The target was an OmpR/PhoB-type domain-containing protein from Campylobacterales, possibly a single domain of it. Its site was a mostly helical surface, mixing charged and aromatic side chains, bordered by a strand and loops.

Target sequence: MSKDLTIKLSKEMEAYLKKKEIETSCSMEKIVEDLINEQVNNKIIFEEGFYYDKQKNALFDKDNKVVEFTKLQNGLFHLLLQKKGEIVDFDTIHKEVWKNKGMSIFTMRNIVKRIRDLTYYGLIINHSNKGYTLGETF

Starting minibinder, 93 residues: GEAELDAEVDRLVVLGKAVTAQLAVAIANLSKDIDRLFDSLQYVSGRFKRLLRRSEPGSPRARRLKRLIAELDQIFARSTQAEKEAVARKAAQ

The two are predicted to dock like this:
């Protein structure tokens, strides 16, 4: 169910909202709601405080620092994100991330481990002999 | 006669196909088991990391967890190398 929230506005925030009320003819409440919805829609929330910023195309940790993936790690993460909810098999990953060049089960397994080392175990779910899925988002 | 020999060849072809299929299943199951064990090592490491985050920095528990995590990383690397070498020996035969 919806909940009411009361906040105190800083002078800077109040000035901004009053300007926006004039420009848009919308109430302060509507303007705040729209700003919050824009932030919610821009981000994909993961576990352990991680989130993905769609405008920056990057994963961030709980301290708002970018997670520094290598090219292959970034490629795998984004492929899994693109295919969220689907098991992405070995051949698809080989084609899309390794460009059919040099992928083995050993390199695949190591890349997954390295991504998990930089983030957390549950970010990637292993469906042995079938492929991988992206972990739960919110 | 010749018919009996042809029939025996046909029976052996059927048997060979059945054995090949059974071997493929057995290999797939071993491969799956190995992959799940590597994943389990990462699971255990992840649980140690969560405990480390809940531990006071510099405490005896925190130091032990750091060592355990490092040991798991070494086990992962050594086991990967052992599997690579086993695959290479098989391919050379």
């Amino acid at each position: 169910m919806s909940k009411d929230l009361t906040i105190k506005l800083s002078k800077e925030m109040e000035a901004y909202l009053k300007k926006k009320e004039i420009e848009t003819s919308c109430s302060m409440e509507k303007i705040v709601e729209d700003l919050i919805n824009e932030q919610v829609n821009n981000k994909i929330i993961f576990e352990e405080g991680f989130y993905y910023d769609k405008q920056k195309n990057a994963l961030f940790d709980k301290d708002n620092k970018v997670v520094e993936f290598t090219k292959l790690q970034n490629g795998l993460f984004h492929l899994l994100l693109q295919k969220k909810g689907e098991i992405v098999d070995f051949d698809t990953i080989h084609k899309e991330v390794w460009k059919n060049k040099g992928m083995s089960i050993f390199t695949m397994r190591n890349i997954v481990k390295r991504i998990r080392d930089l983030t957390y175990y549950g970010l990637i779910i292993n469906h042995s002999n079938k492929g991988y899925t992206l972990g739960e988002t919110f | 006669g010749e018919a009996e020999l042809d029939a025996e060849v046909d029976r052996l072809v059927v048997l060979g196909k059945a054995v090949t299929a059974q071997l493929a299943v057995a290999i797939a199951n071993l491969s799956k088991d190995i992959d799940r064990l590597f994943d389990s090592l990462q699971y255990v490491s992840g649980r140690f990391k969560r405990l480390l985050r809940r531990s006071e920095p510099g405490s005896p528990r925190a130091r032990r967890l750091k060592r355990l995590i490092a040991e798991l990383d070494q086990i992962f690397a050594r086991s990967t190398q052992a599997e690579k070498e086993a695959v290479a020996r098989k391919a050379a035969q």

All structures and binding effects described here were computed rather than measured.

At the start, the binder's helix 2 paired D35 and D39 with target R109 and R116. Its helix 3 paired D73 and E83 with target K113 and R109, and lay against target F106.

## Trial 1: A28K and K49H

The predicted interaction between the target and the A28K/K49H variant was essentially unaffected. In helix 1, binder A28 had made a backbone hydrogen bond to target N129, which lysine only grazed. In helix 2, histidine replaced a salt bridge to target D117 with packing. Either change could have masked the other, and the starting design stayed.

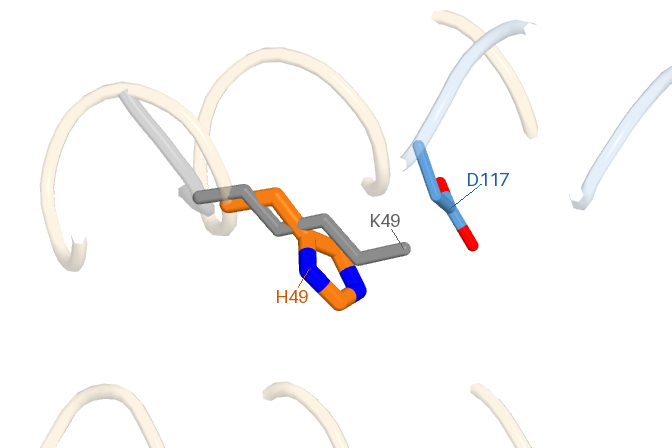
K49H beside target D117, with the old side chain gray, the new one orange and the target blue. Only one of the repeated predictions is pictured each time, with dashes for its possible hydrogen bonds; the text goes by what most predictions agree on, which may be fewer bonds.

## Trial 2: F38W and R53A

F38W with R53A likely disfavored complex formation strongly. These helix 2 residues had rested on target R109 and formed a salt bridge with target E48, respectively. The variant could not be placed reliably, so crowding by tryptophan and loss of the charge pair remained only possible causes. Both changes were dropped.

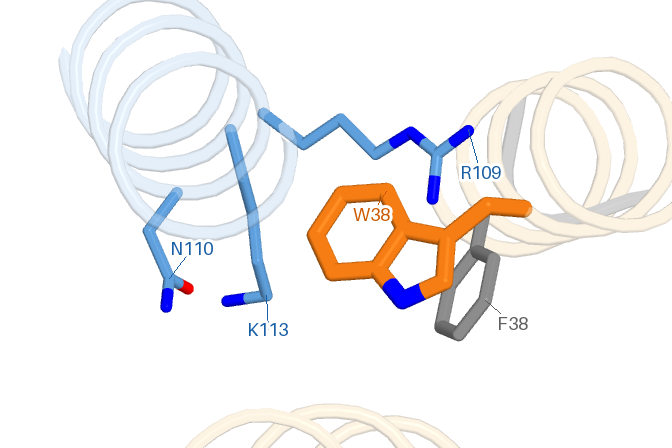
F38W near target R109, N110 and K113.

## Trial 3: D39V and Q42I

If tested, D39V with Q42I was expected to fall far behind the best design so far. On helix 2, D39 had formed a salt bridge with target R116, and Q42 had hydrogen-bonded to the same arginine. Branched hydrocarbon side chains can do neither, which may explain why no dependable binding geometry emerged. Neither change was kept.

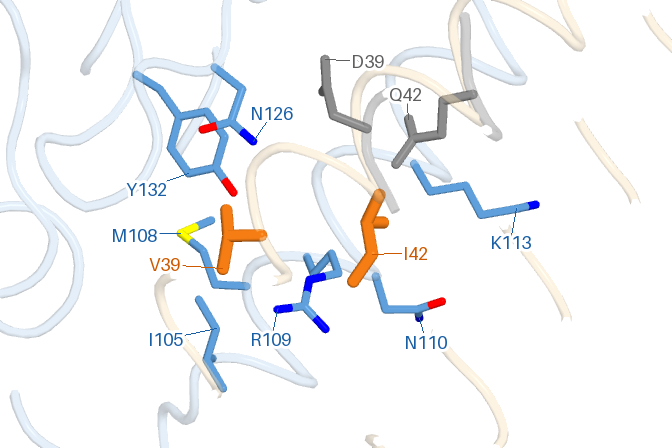
D39V and Q42I, overlaid on the earlier pose near target R109, K113 and N126.

## Trial 4: E83K

With E83K, the complex was predicted to form far less readily. Binder E83, on helix 3, had touched target F106 and paired with target R109. The variant's position was uncertain, but reversing the charge plausibly turned attraction to that arginine into repulsion. Glutamate stayed.

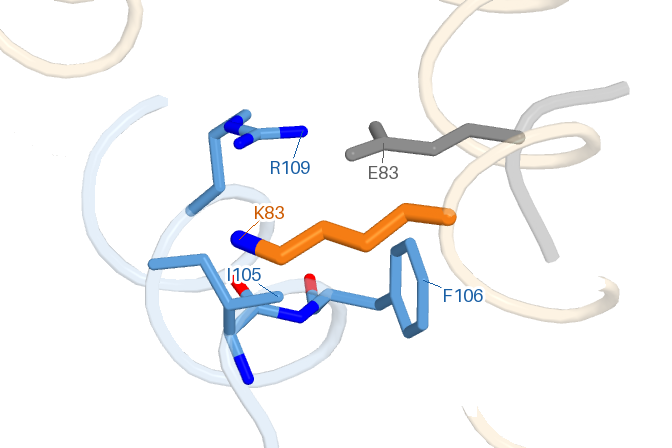
E83K, overlaid on the earlier pose near target I105, F106 and R109.

## Trial 5: D73E

Computed affinity following D73E turned out much lower. This helix 3 aspartate had bridged to target K113 while sitting near the like-charged target D117. Glutamate keeps the charge but reaches farther, perhaps upsetting that balance, although no reliable model of the complex showed this. The change was discarded.

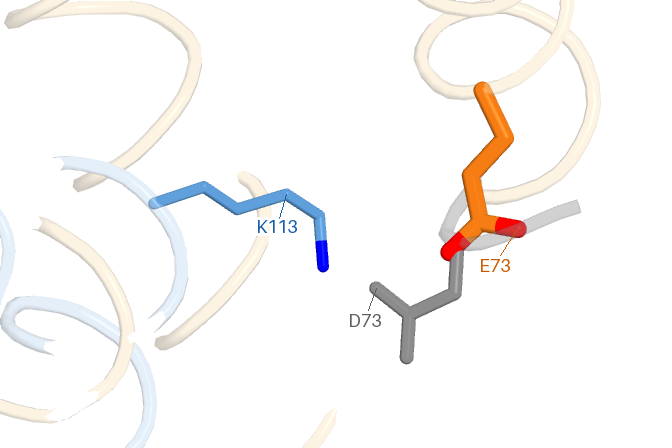
D73E, overlaid on the earlier pose beside target K113.

## Trial 6: S79N

The modelled interaction between the target and the S79N variant suffered badly. Binder S79, on helix 3, had made no consistent contact with the target, and the variant had no clear placement. The contacts did not explain this loss, and serine was retained.

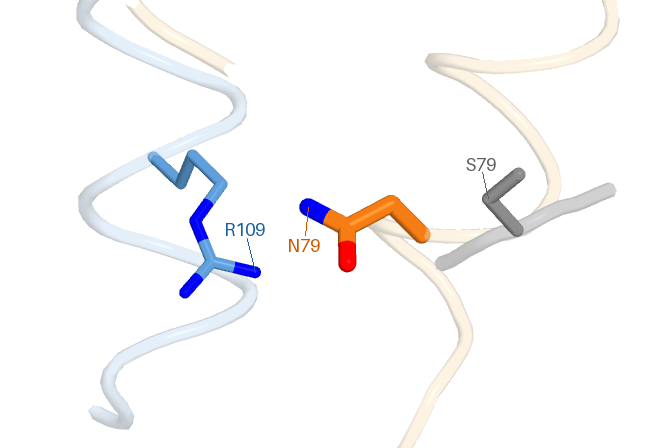
S79N, overlaid on the earlier pose near target R109.

## Trial 7: K32L and D35Y

K32L with D35Y likely made complex formation much less favorable. The binder's loop residue K32 had leaned on target N129, while D35 on helix 2 had paired with target R109 and hydrogen-bonded to target N126 and S128. No trustworthy arrangement was found. A bulky, neutral tyrosine probably suited that polar network poorly, though its effect was not isolated. The pair was set aside.

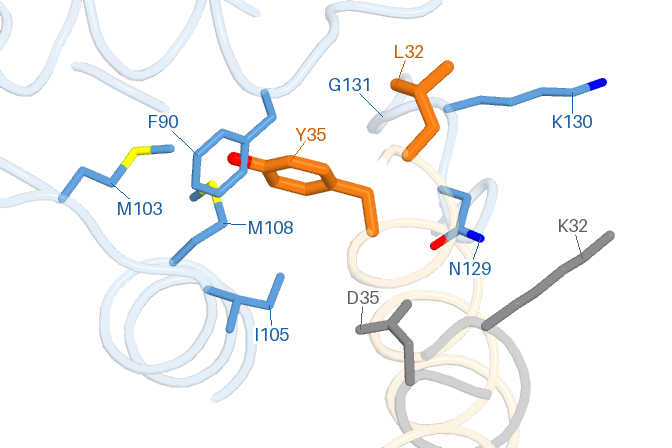
K32L and D35Y, overlaid on the earlier pose near target I105, M108 and N129.

## Trial 8: R36L and D39M

In a test, R36L with D39M was expected to trail the best design so far by a wide margin. On helix 2, R36 had only brushed target S128, whereas D39 had engaged target R116, Y121 and N126. The variant could not be positioned with confidence and was dropped. As in trial 3, losing the aspartate was a likely cause, but it was never changed alone.

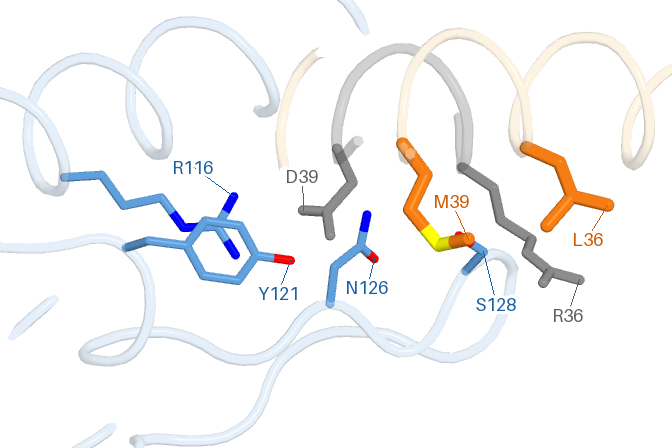
R36L and D39M, overlaid on the earlier pose near target R116, Y121, N126 and S128.

## Trial 9: A28L and V87L

With A28L and V87L, the complex was predicted to form about as readily as before. On helix 3, L87 packed against target F106, which valine had hardly reached, but binder position 28 lost its backbone hydrogen bond to target N129. Gain and loss may have cancelled. Neither change was carried forward.

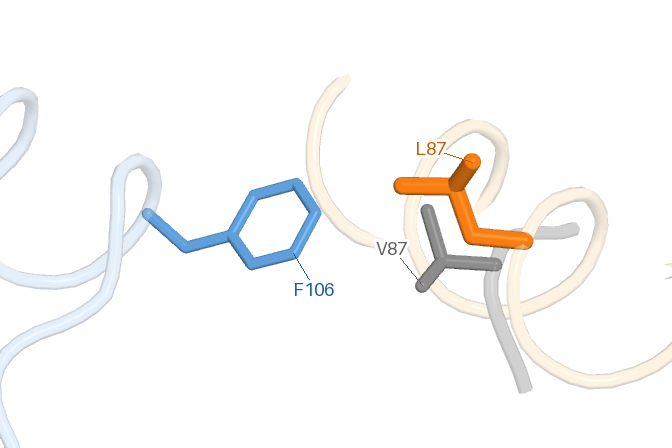
V87L beside target F106.

## Trial 10: Q42L and K49R

Predicted affinity following Q42L and K49R turned out far lower. On helix 2, Q42 had hydrogen-bonded to target R116, and K49 had paired with target D117. Arginine preserves the charge whereas leucine removes the amide, so suspicion fell more on Q42L. Without a reliable structure or separate variants, that remained an inference. Both were discarded.

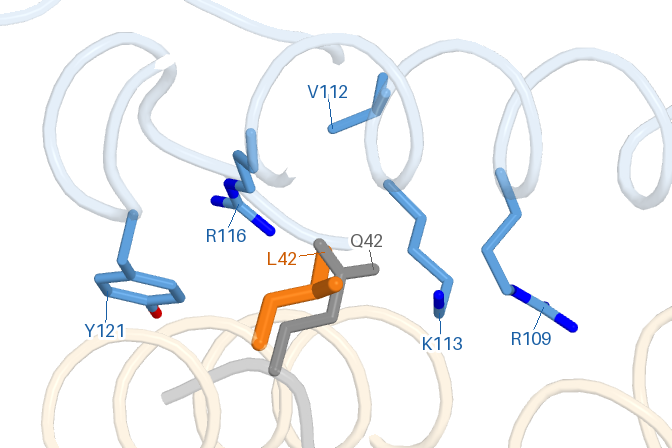
Q42L, overlaid on the earlier pose near target K113, R116 and Y121.

## Trial 11: K49H

The predicted interaction between the target and the K49H variant benefited. Histidine on helix 2 again traded the salt bridge with target D117 for packing. Elsewhere, binder D39 gained a hydrogen bond to target N126, and binder Q42 gained one to the backbone of target R109 while leaving target Y121. The shorter side chain may have let the helix settle differently. By comparison, A28K had apparently offset this benefit in trial 1. This variant became the best design so far.

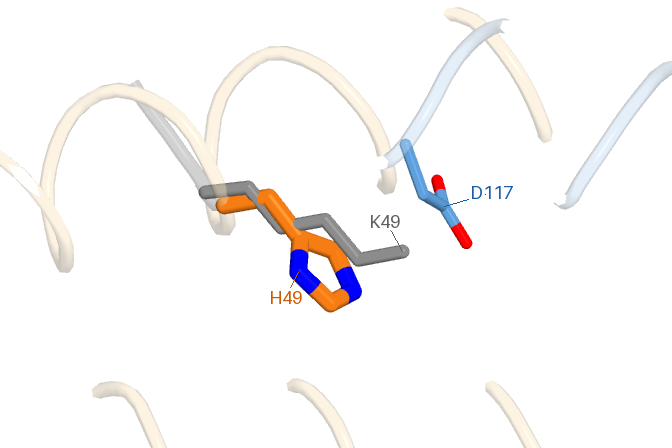
K49H beside target D117, with the old binder overlaid on the new pose.

## Trial 12: G46I and R50Q

G46I with R50Q likely hindered complex formation severely. On helix 2, G46 had just skimmed target R116 and D117, and R50 had formed a salt bridge with target E48. Isoleucine may have been too large for the gap, and glutamine gave up the charge, but the variant's placement was too uncertain to tell. Neither was kept.

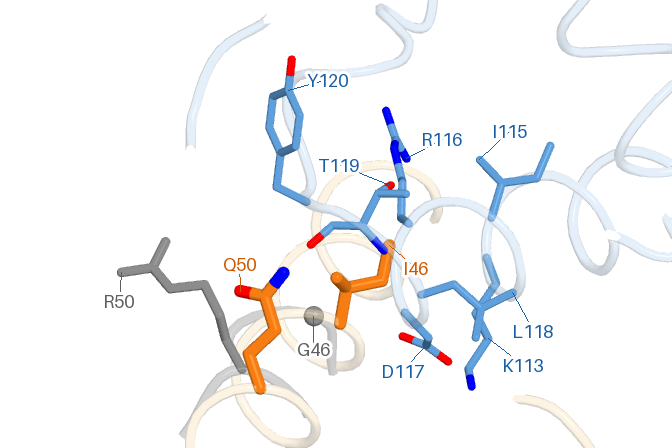
G46I and R50Q, overlaid on the earlier pose near target R116, D117 and Y120.

## Trial 13: S31N and E83D

If tested, S31N with E83D was expected to come out behind the best design so far. The binder's loop position 31 lost its hydrogen bond to target N129. On helix 3, D83 hydrogen-bonded to target S104 instead of pairing with target R109, and binder T80 and K84 left target F106 as binder F38 and S79 met it. Aspartate seemed too short to preserve the arrangement, though either change could have contributed. Both were dropped.

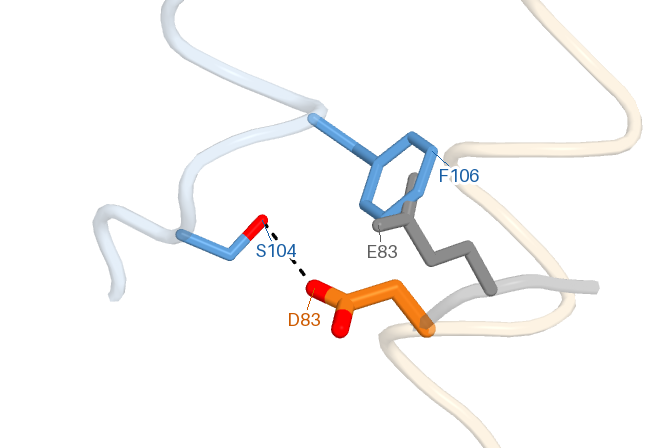
E83D near target S104 and F106, with the old binder overlaid on the new pose.

## Trial 14: G46A and V87I

With G46A and V87I, the complex was predicted to form more readily. On helix 2, A46 nestled against target R116 and Y121 and made a backbone hydrogen bond to target D117. On helix 3, I87 stayed at the fringe of target F106, like valine. The contacts pointed to alanine, which fills small gaps and favors helices, although it was not tried alone. Both changes were carried forward.

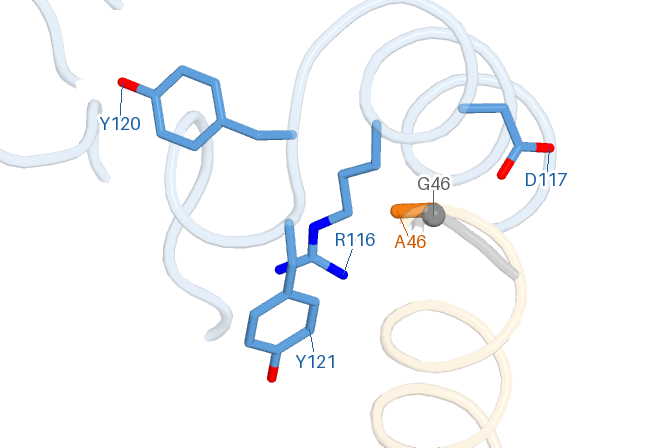
G46A among target R116, D117, Y120 and Y121.

## Trial 15: K32A

Computed affinity following K32A turned out about unchanged. The binder's loop lysine had lain against target S128 and N129, which alanine scarcely reached, so that packing apparently contributed little. The change was not adopted.

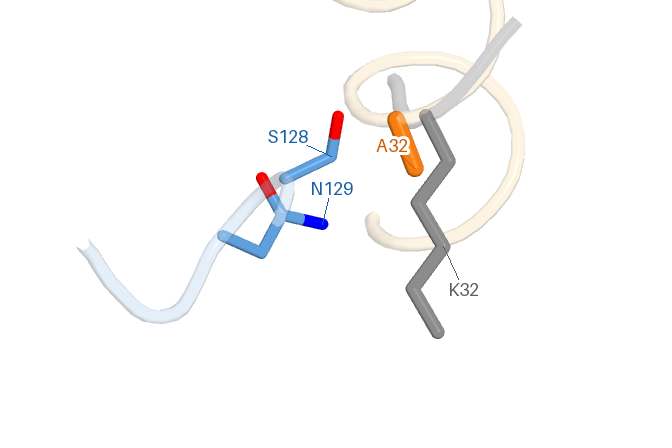
K32A beside target S128 and N129.

## Trial 16: K32S and R50M

The modelled interaction between the target and the K32S/R50M variant benefited greatly. Serine in the binder's loop gave up the contacts with target S128 and N129. On helix 2, M50 lost the salt bridge to target E48 but still packed there, and also reached target Y120. Methionine's flexible, nonpolar chain suits an aromatic neighbor, and shortening K32 had done little in trial 15, so R50M was the likelier contributor, though not isolated. Both changes were kept.

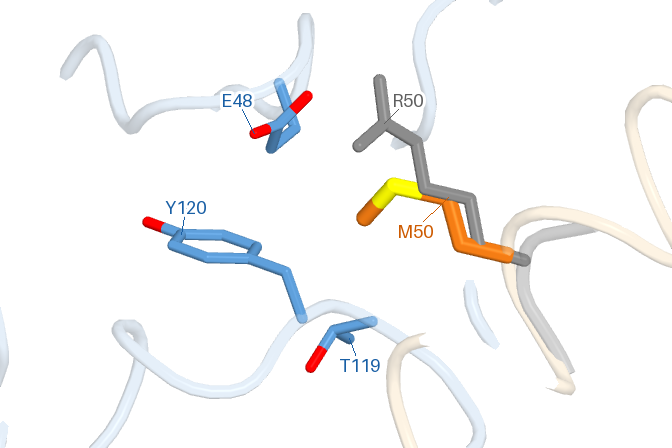
R50M near target E48, T119 and Y120.

## What the target wanted

The best design overall carried K32S, G46A, K49H, R50M and V87I. It was predicted to bind far better than the start, with a confidently modelled interface.

Final sequence: GEAELDAEVDRLVVLGKAVTAQLAVAIANLSSDIDRLFDSLQYVSARFHMLLRRSEPGSPRARRLKRLIAELDQIFARSTQAEKEAIARKAAQ

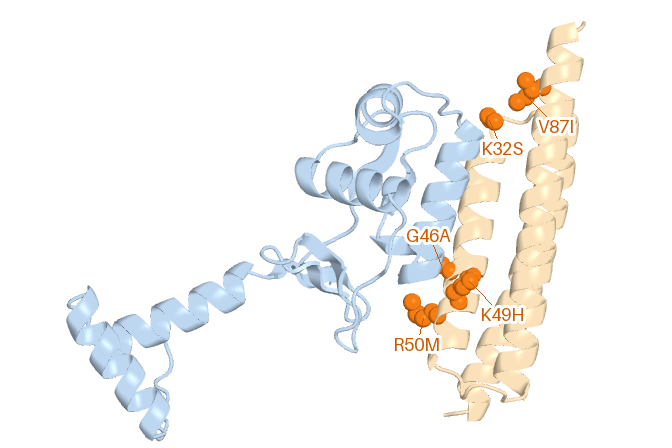
The final complex, with the target pale blue, the binder pale orange and side chains differing from the start as orange spheres.

The predictions favored keeping acidic binder residues opposite the target's basic ones: D35 and E83 at R109, D39 at R116, and D73 at K113. They also favored keeping the binder's hydrogen-bonding Q42. Around this polar core, binder F38, Y43 and F76 lay on target R109, Y121 and K113, respectively, while binder T80 and K84 covered target F106.

Farther along helix 2, the favored designs had a small alanine at 46, histidine at 49 and a nonpolar methionine at 50, near target D117, Y120 and Y121. Binder positions 32 and 87 appeared more tolerant.

The predictions argued against reversing the charge of binder E83, lengthening D73 or putting asparagine at 79. Less directly, through paired changes, they also disfavored shortening E83, adding bulk at 38, placing a large side chain at 46, and using hydrophobic replacements at 35, 39 or 42.